# Reshaping a minibinder against Imm1

The starting design is a 91-residue helical minibinder set against Imm1, an immunity protein from Streptomyces. Every structure and binding outcome here comes from computation, with no experimental measurement behind it.

Target sequence: MTNRMEPTEGDLLLAELAALGRHAFPGEEGGMTFLIMAADPGAPDDEDAAYGVLHVLMHAGERADRPAADHREPWSAYLHAADGTYLTTLVNGSPTPLDAVADAARCAREVTERLSRRRRGNFPPVARRFCTF

Starting design: MEREEKLKLLDSALYRVVQRSIKEIARGKGEPSFSERHYFENPEEFYEAALEVAKDYPELSELLEAMSYEELLEYLEELKKEFEEKVARRQ

Folding the sequences together gives this model.
Amino acid sequence: MTNRMEPTEGDLLLAELAALGRHAFPGEEGGMTFLIMAADPGAPDDEDAAYGVLHVLMHAGERADRPAADHREPWSAYLHAADGTYLTTLVNGSPTPLDAVADAARCAREVTERLSRRRRGNFPPVARRFCTF
Amino acid sequence: MEREEKLKLLDSALYRVVQRSIKEIARGKGEPSFSERHYFENPEEFYEAALEVAKDYPELSELLEAMSYEELLEYLEELKKEFEEKVARRQ
């Protein structure tokens, strides 16, 4: 039997983001797993390109690859500058009850909404990226 | 353990420490910028945070317990160099 055929928590979030017109990529670093996507929906549709621009990292605790049935940490999403610097939190919270489908939908909606507002609002994560002092 | 294996283990630890620090920053008020650079500048903070990560990773725990302060500084300088090279490649 191959457990790799079951949807992961990350697969659910990938699908929810896709339904909202966003394409994220699975990633792994430091033994952690996560999803990464460029903050700009117009950026090249490529994982390596996402790291080189303002981007979002999403993980449920320290992983994004548990089976969906084993989703036991809420999704969080963090905005990072192109050099990897954390700028701000886009999604934080502990939904109760913790349901894998609902939590993925929550994270996708909140990330997409927050990114849309920041583009329209033209506010501070860009300012922090330039580290003037 | 060979030097290259130690570097990989410490690199993984650094990444985890940074992500855990971001999570703690996110729980608090104020969201200062944060990255691996914080730990390159604050080796003792890295060491203490890495010990917390090491509770789940026996190889890391063994490495940290055997490590001198001078070794810590040498490894962090090499990780900093690799980090800056990685950032440059991604841009």

The binder's first helix lies across the target's strands and loops. Y15 and Q19 rest on target M32, R16 and R20 form salt bridges with target E62, and I22 meets target Y78 and Y86. In the following loop, F34 makes a backbone-to-backbone hydrogen bond with target Y86. R37 in the second helix pairs with target D83, while in the fifth helix K86 pairs with target E29 and R90 leans on target Y51. Throughout, residues belong to the binder unless marked as the target's.

## R to G at position 16, P to L at position 32

Do these substitutions weaken predicted binding?

Yes, greatly, and the starting design stays the running best. Besides pairing with target E62, R16 hydrogen-bonds to the backbone of target G30 and G31, whereas loop residue P32 only grazes target Y86. The variant cannot be placed reliably. Glycine removes the charged side chain and tends to loosen helices, a plausible cause, though leucine may contribute.

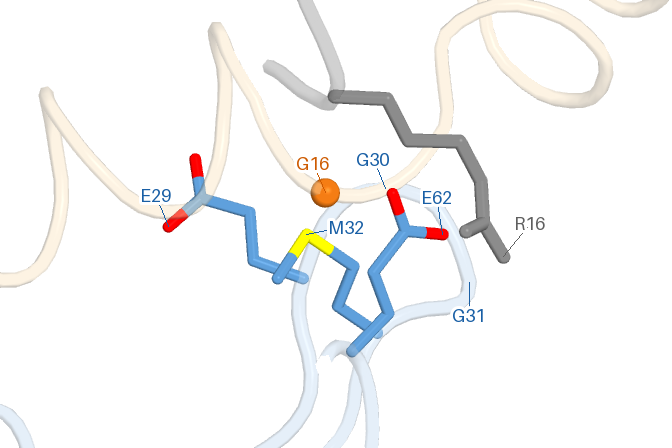
R to G at position 16, overlaid on the earlier pose, with the old side chain gray, the new residue orange, and target E29, G30, G31, M32 and E62 blue. Each close-up shows one of several predicted models, with close polar atoms joined by dashes; the discussion ignores those that don't recur across predictions.

## Q to M at position 19, F to Y at position 34

Is this variant predicted to be better, worse or tied?

Far worse. Methionine replaces a polar amide beside target M32, and tyrosine adds a hydroxyl to the loop's ring against target Y86. Both changes look modest, but with no dependable model of the complex, the contacts cannot explain the drop.

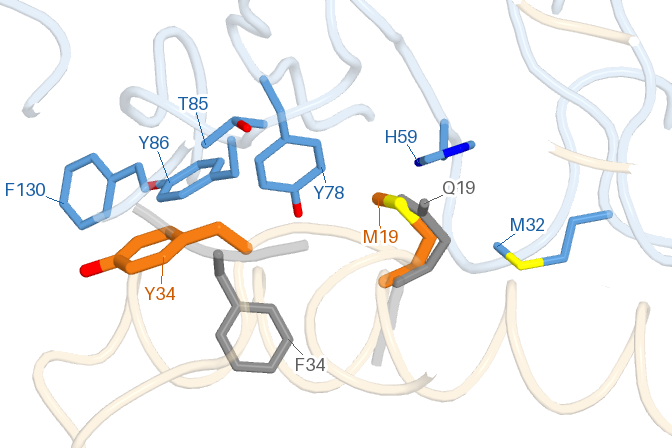
Q to M at position 19 and F to Y at position 34, with target M32, H59, Y78 and Y86.

## R to H at position 20, K to R at position 80

Is this pair predicted to strengthen or weaken binding?

To weaken it sharply. The variant's placement is uncertain, but histidine is shorter than arginine and mostly neutral, so it probably cannot maintain the salt bridge to target E62. K80, in the fifth helix, has no lasting target contact to lose.

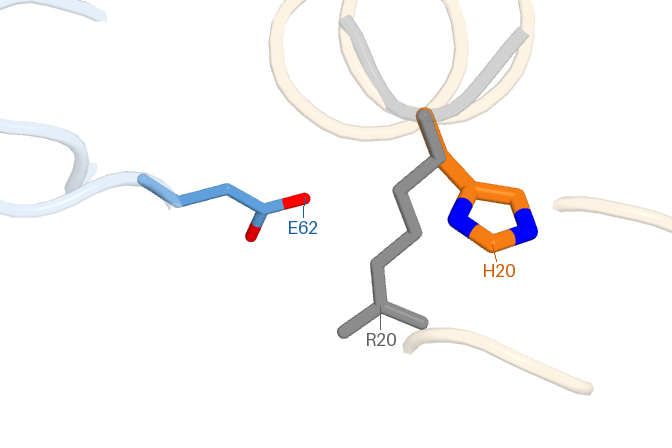
R to H at position 20, with target E62.

## D to Y at position 11, Y to F at position 39

What happens to predicted binding with these substitutions?

It improves, and the variant becomes the running best. D11 in the first helix has no stable partner on the target, while Y11 hydrogen-bonds to target E29 and lies against target E29 and G30. Trading a negative charge for a hydrogen-bonding ring plausibly suits this acidic spot. Position 39, in the second helix, stays out of regular contact, though its effect is not tested separately.

Elsewhere, R90 gains a salt bridge to target E29, and S12 gains a hydrogen bond to the backbone of target G30 as R16 loses its own.

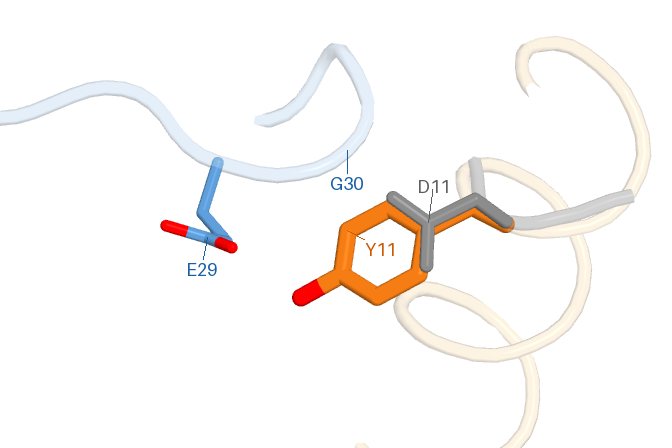
D to Y at position 11, with target E29 and G30.

## R to Q at position 37, R to Q at position 90

Do the two glutamines weaken computed binding?

Yes, by a wide margin. Q37 loses the salt bridge to target D83, and Q90 loses the one to target E29 while still touching target Y51. This suggests that positive charge matters near these acids, although the step cannot show which loss costs more.

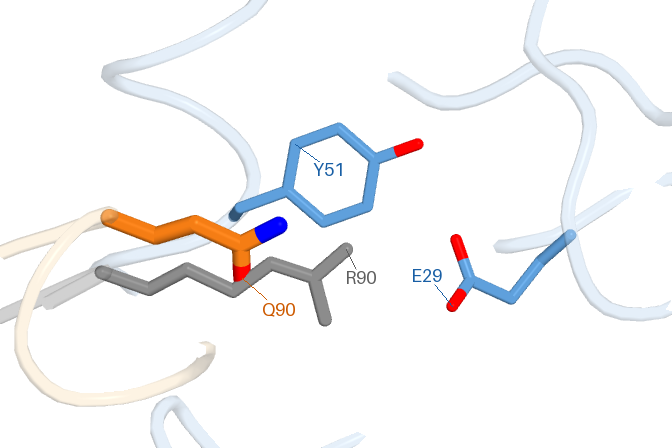
R to Q at position 90, with target E29 and Y51.

## I to M at position 22, S to F at position 33

Better, worse or a tie: where does the prediction put this pair?

Much worse. M22 keeps isoleucine's contacts with target Y78 and Y86 and adds target H80. In the loop, S33 skims target T85 and Y86, whereas F33 reaches target C131. Q19 gains a hydrogen bond to target H59, and S35 leaves target T85. The bulky ring may disturb the loop, but the contacts alone do not explain so large a loss.

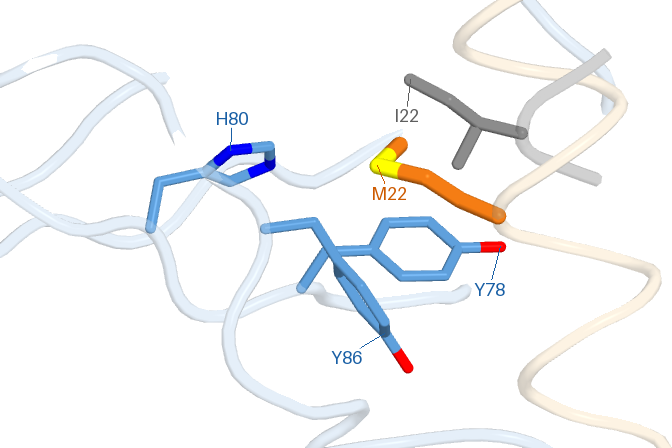
I to M at position 22, with target Y78, H80 and Y86.

## F to W at position 34, K to L at position 86

Should we expect stronger or weaker binding from this variant?

The prediction is far weaker, with no trustworthy bound arrangement. Tryptophan may crowd the place where F34 meets target Y86, and leucine cannot reproduce the salt bridge from K86 to target E29. Either could be responsible.

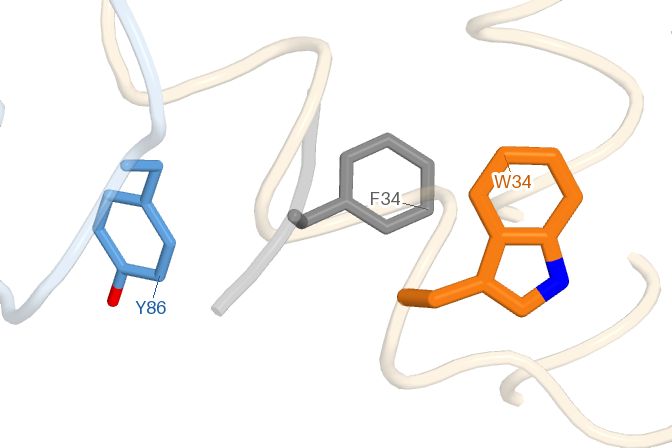
F to W at position 34, overlaid on the earlier pose, with target Y86.

## Q to L at position 19, K to R at position 80

How does modelled binding respond to this pair?

It improves, and both substitutions join the running best. L19 keeps glutamine's contact with target M32 and adds target H59, suggesting that a nonpolar side chain of this shape fits the strand surface. R80, like the lysine before it, makes no persistent contact.

The surroundings shift too: Y57 hydrogen-bonds to target E62, R16 regains its bond to the backbone of target G30, and Y15 withdraws from target G30, M32 and F34. Since R80 is tolerated here, histidine at position 20 looks the likelier cause of the third step's loss.

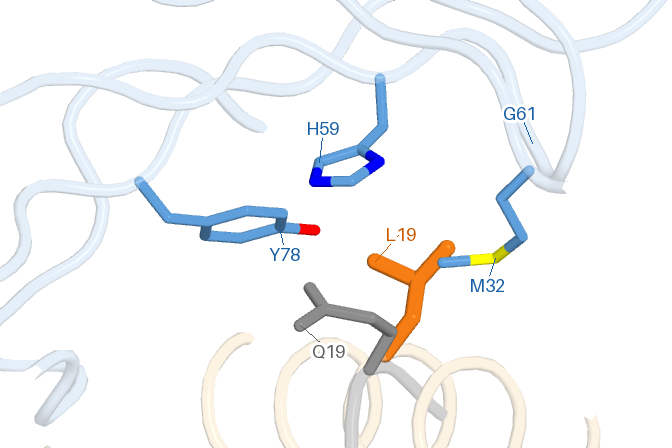
Q to L at position 19, with target M32, H59, G61 and Y78.

## E to N at position 36, E to A at position 45

Does replacing these glutamates weaken predicted binding?

Yes, it does. In the second helix, E36 only brushes target G84, while N36 hydrogen-bonds to its backbone. Position 45, in the third helix, has no regular target contact in either form. L19 gains contact with target E62 and Y78, but I25 loses target Y86. The cause is unclear, and a new hydrogen bond evidently does not guarantee a gain.

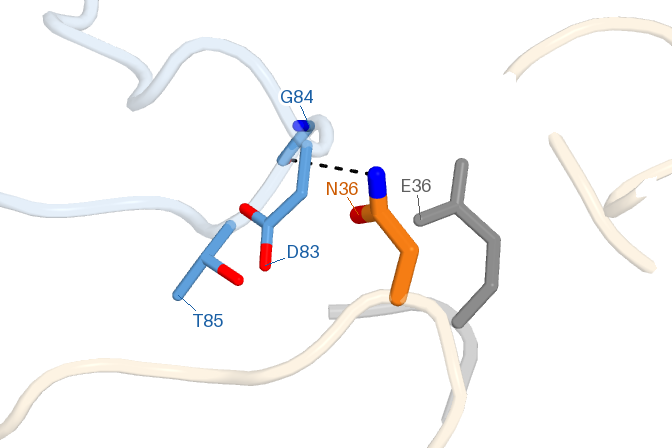
E to N at position 36, with target D83, G84 and T85.

## V to Y at position 87, R to I at position 90

Does the computation call this variant better, worse or tied?

Far worse, and it finds no convincing placement. In the running best, these fifth-helix residues rest on target D83 and Y51 respectively. Tyrosine may be too large for valine's space, and isoleucine lacks arginine's reach and charge.

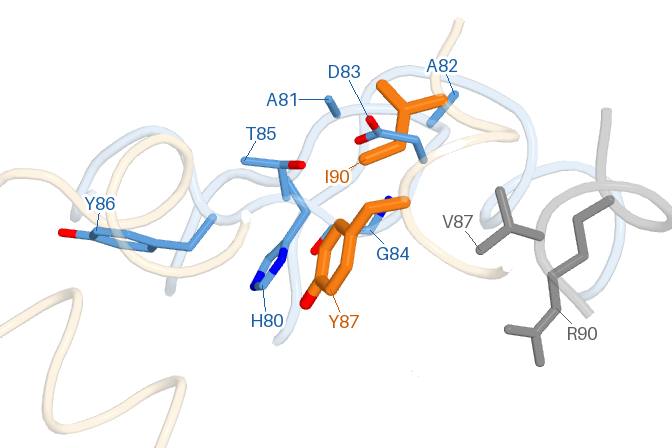
V to Y at position 87 and R to I at position 90, overlaid on the earlier pose, with target H80 through Y86.

## E to V at position 36, R to Y at position 90

Are these substitutions predicted to strengthen or weaken binding?

To weaken it greatly, leaving the binding geometry unresolved. Valine is a poorer helix former than the glutamate near target G84, and tyrosine puts a rigid, neutral ring where R90 meets target Y51. Another loss involving R90 points toward that arginine, without isolating it.

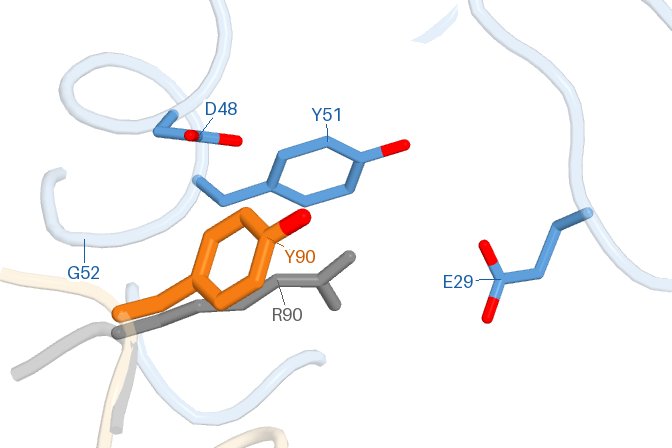
R to Y at position 90, overlaid on the earlier pose, with target E29, D48, Y51 and G52.

## E to R at position 24, S to P at position 33

What happens to computed binding if we take this pair?

It improves, and both carry forward into the running best. Position 24 in the first helix has no sustained target contact before or after, and P33 skims target T85 and Y86 just as serine does. Nearby, P32 settles onto target Y86 as F34 gives up its packing there. L19 adds target E62, and R16 loses its bond to target G30.

Proline may stiffen the loop, and arginine may complement the target's acidic surface from a distance, but direct contacts establish neither idea.

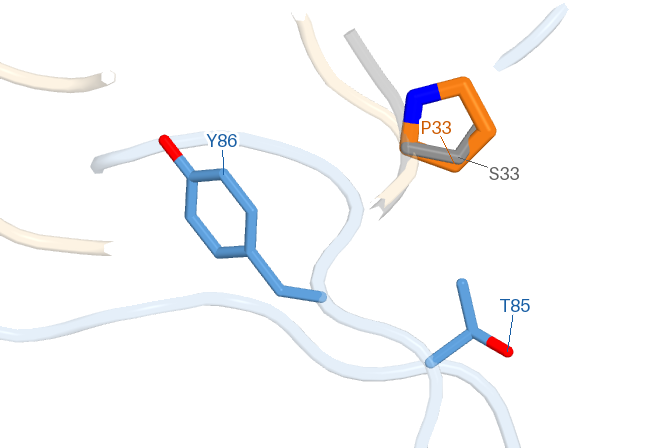
S to P at position 33, with target T85 and Y86.

## Y to R at position 15, K to R at position 23

Do these arginines weaken modelled binding?

No, it looks about the same, so the running best stands. In the first helix, R15 turns tyrosine's packing against target E29 into a salt bridge. R23 pairs with target E73, where K23 only grazes target G61 and Y78. Q91 loses a hydrogen bond to the backbone of target A82. The new charge pairs may barely repay that loss and the cost of shedding water.

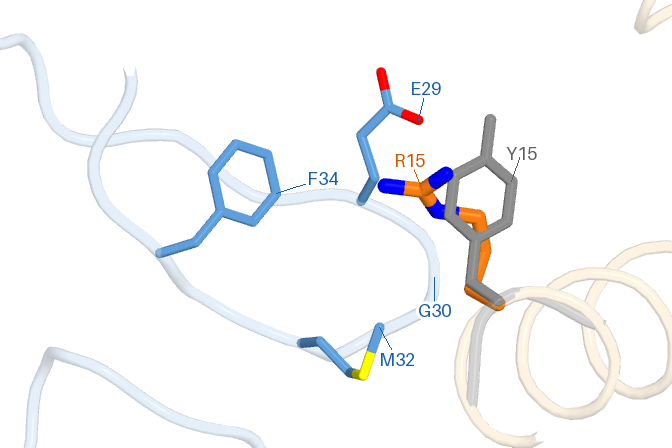
Y to R at position 15, with target E29, G30, M32 and F34.

## S to L at position 12, K to H at position 86

Which prediction fits this variant: better, worse or tie?

Worse, by a lot, with no reliable complex to inspect. S12 in the first helix sits against target G30 and hydrogen-bonds to its backbone, a bond leucine's bulkier side chain cannot make. Histidine probably also gives up the salt bridge from K86 to target E29.

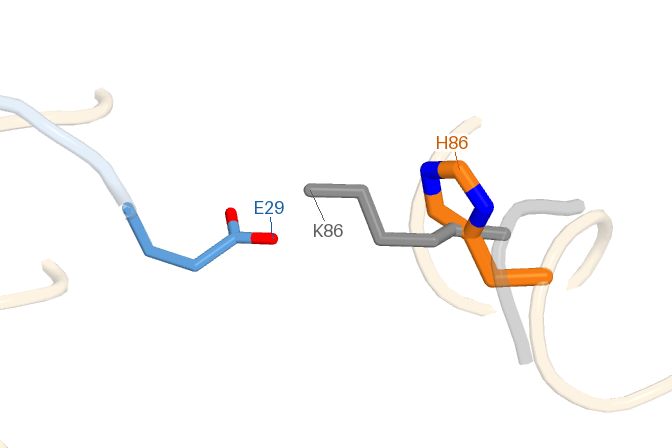
K to H at position 86, overlaid on the earlier pose, with target E29.

## K to M at position 23, A to L at position 26

Is binding expected to strengthen or weaken with this pair?

It is expected to weaken severely, and how the variant sits is uncertain. A26, late in the first helix, nestles against target T89 while its backbone hydrogen-bonds to target N92. Leucine may prevent that close approach. Methionine also removes a charge near target G61 and Y78.

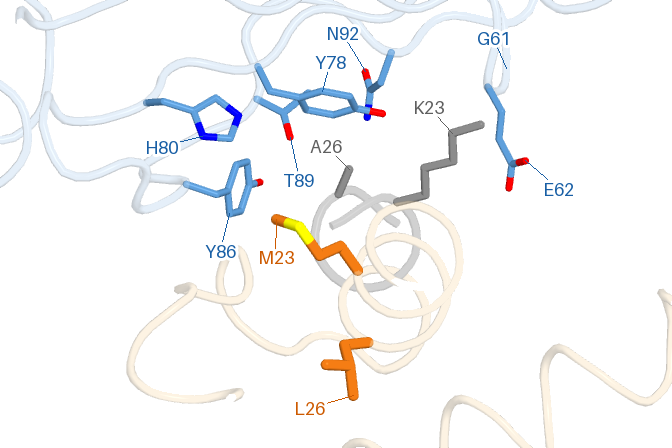
K to M at position 23 and A to L at position 26, overlaid on the earlier pose, with target G61, Y78, T89 and N92.

## I to Q at position 22, R to A at position 90

What do these substitutions do to predicted binding?

It gets much weaker, and no clear bound position emerges. Glutamine puts a polar amide where I22 meets the rings of target Y78 and Y86. Alanine removes the long side chain that pairs with target E29 and lies along target Y51. Both plausibly hurt.

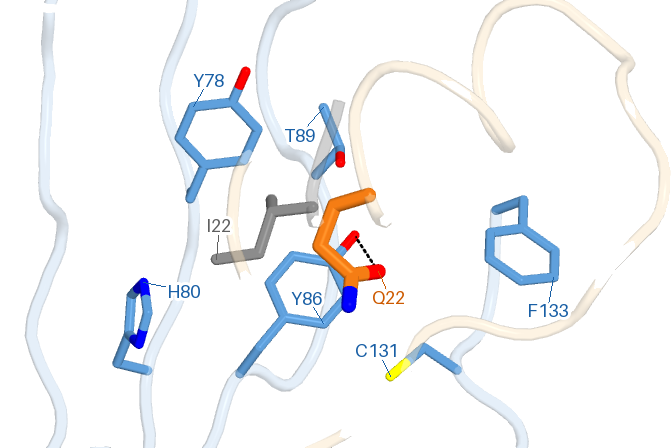
I to Q at position 22, with target Y78, H80, Y86 and T89.

## Y to Q at position 15, F to L at position 83

Does replacing these aromatic rings weaken predicted binding?

Yes, drastically. Y15 rests against target E29, while F83 in the fifth helix hardly reaches target D83. The rings might also support the binder's own fold, though the earlier tie with R15 suggests position 15 can do without one. With no credible placement, the cause remains open.

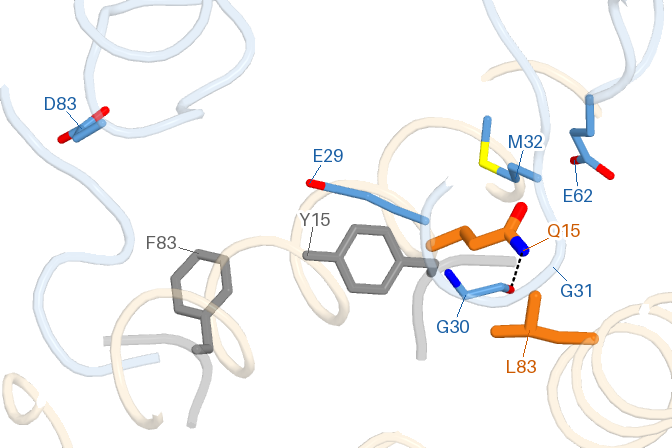
Y to Q at position 15 and F to L at position 83, with target E29, G30, M32 and D83.

## What does Imm1 want from a binder?

The overall best comes from the twelfth step and is predicted to bind far better than the start. It carries Y11, L19, R24, P33, F39 and R80.

Final design: MEREEKLKLLYSALYRVVLRSIKRIARGKGEPPFSERHFFENPEEFYEAALEVAKDYPELSELLEAMSYEELLEYLEELRKEFEEKVARRQ

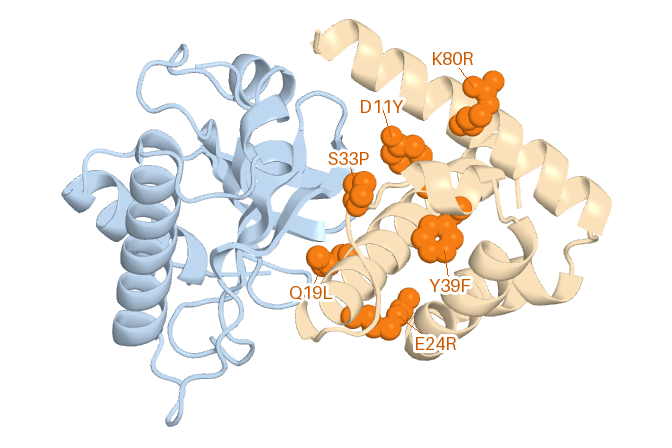
The final complex, with the target pale blue, the binder pale orange and side chains that differ from the start as orange spheres.

Because substitutions come in pairs, preferences at single positions are inferences. The predictions favor positive side chains facing the target's acids: R16 and R20 at target E62, R37 at target D83, and K86 and R90 at target E29. They also favor branched nonpolar residues on the strands, with L19 against target M32 and H59, I22 against target Y78 and Y86, and I25 alongside.

Near target E29 and G30, the favored designs have tyrosine at position 11, a small hydrogen-bonding serine at 12, and tyrosine or arginine at 15. They keep A26 small against target T89, and run a loop of P32, P33 and F34 along target Y86, preserving its backbone hydrogen bond.

The predictions argue against neutralizing the salt-bridging residues, enlarging positions 12, 26, 34 or 87, and choosing a substitution merely because it adds a contact.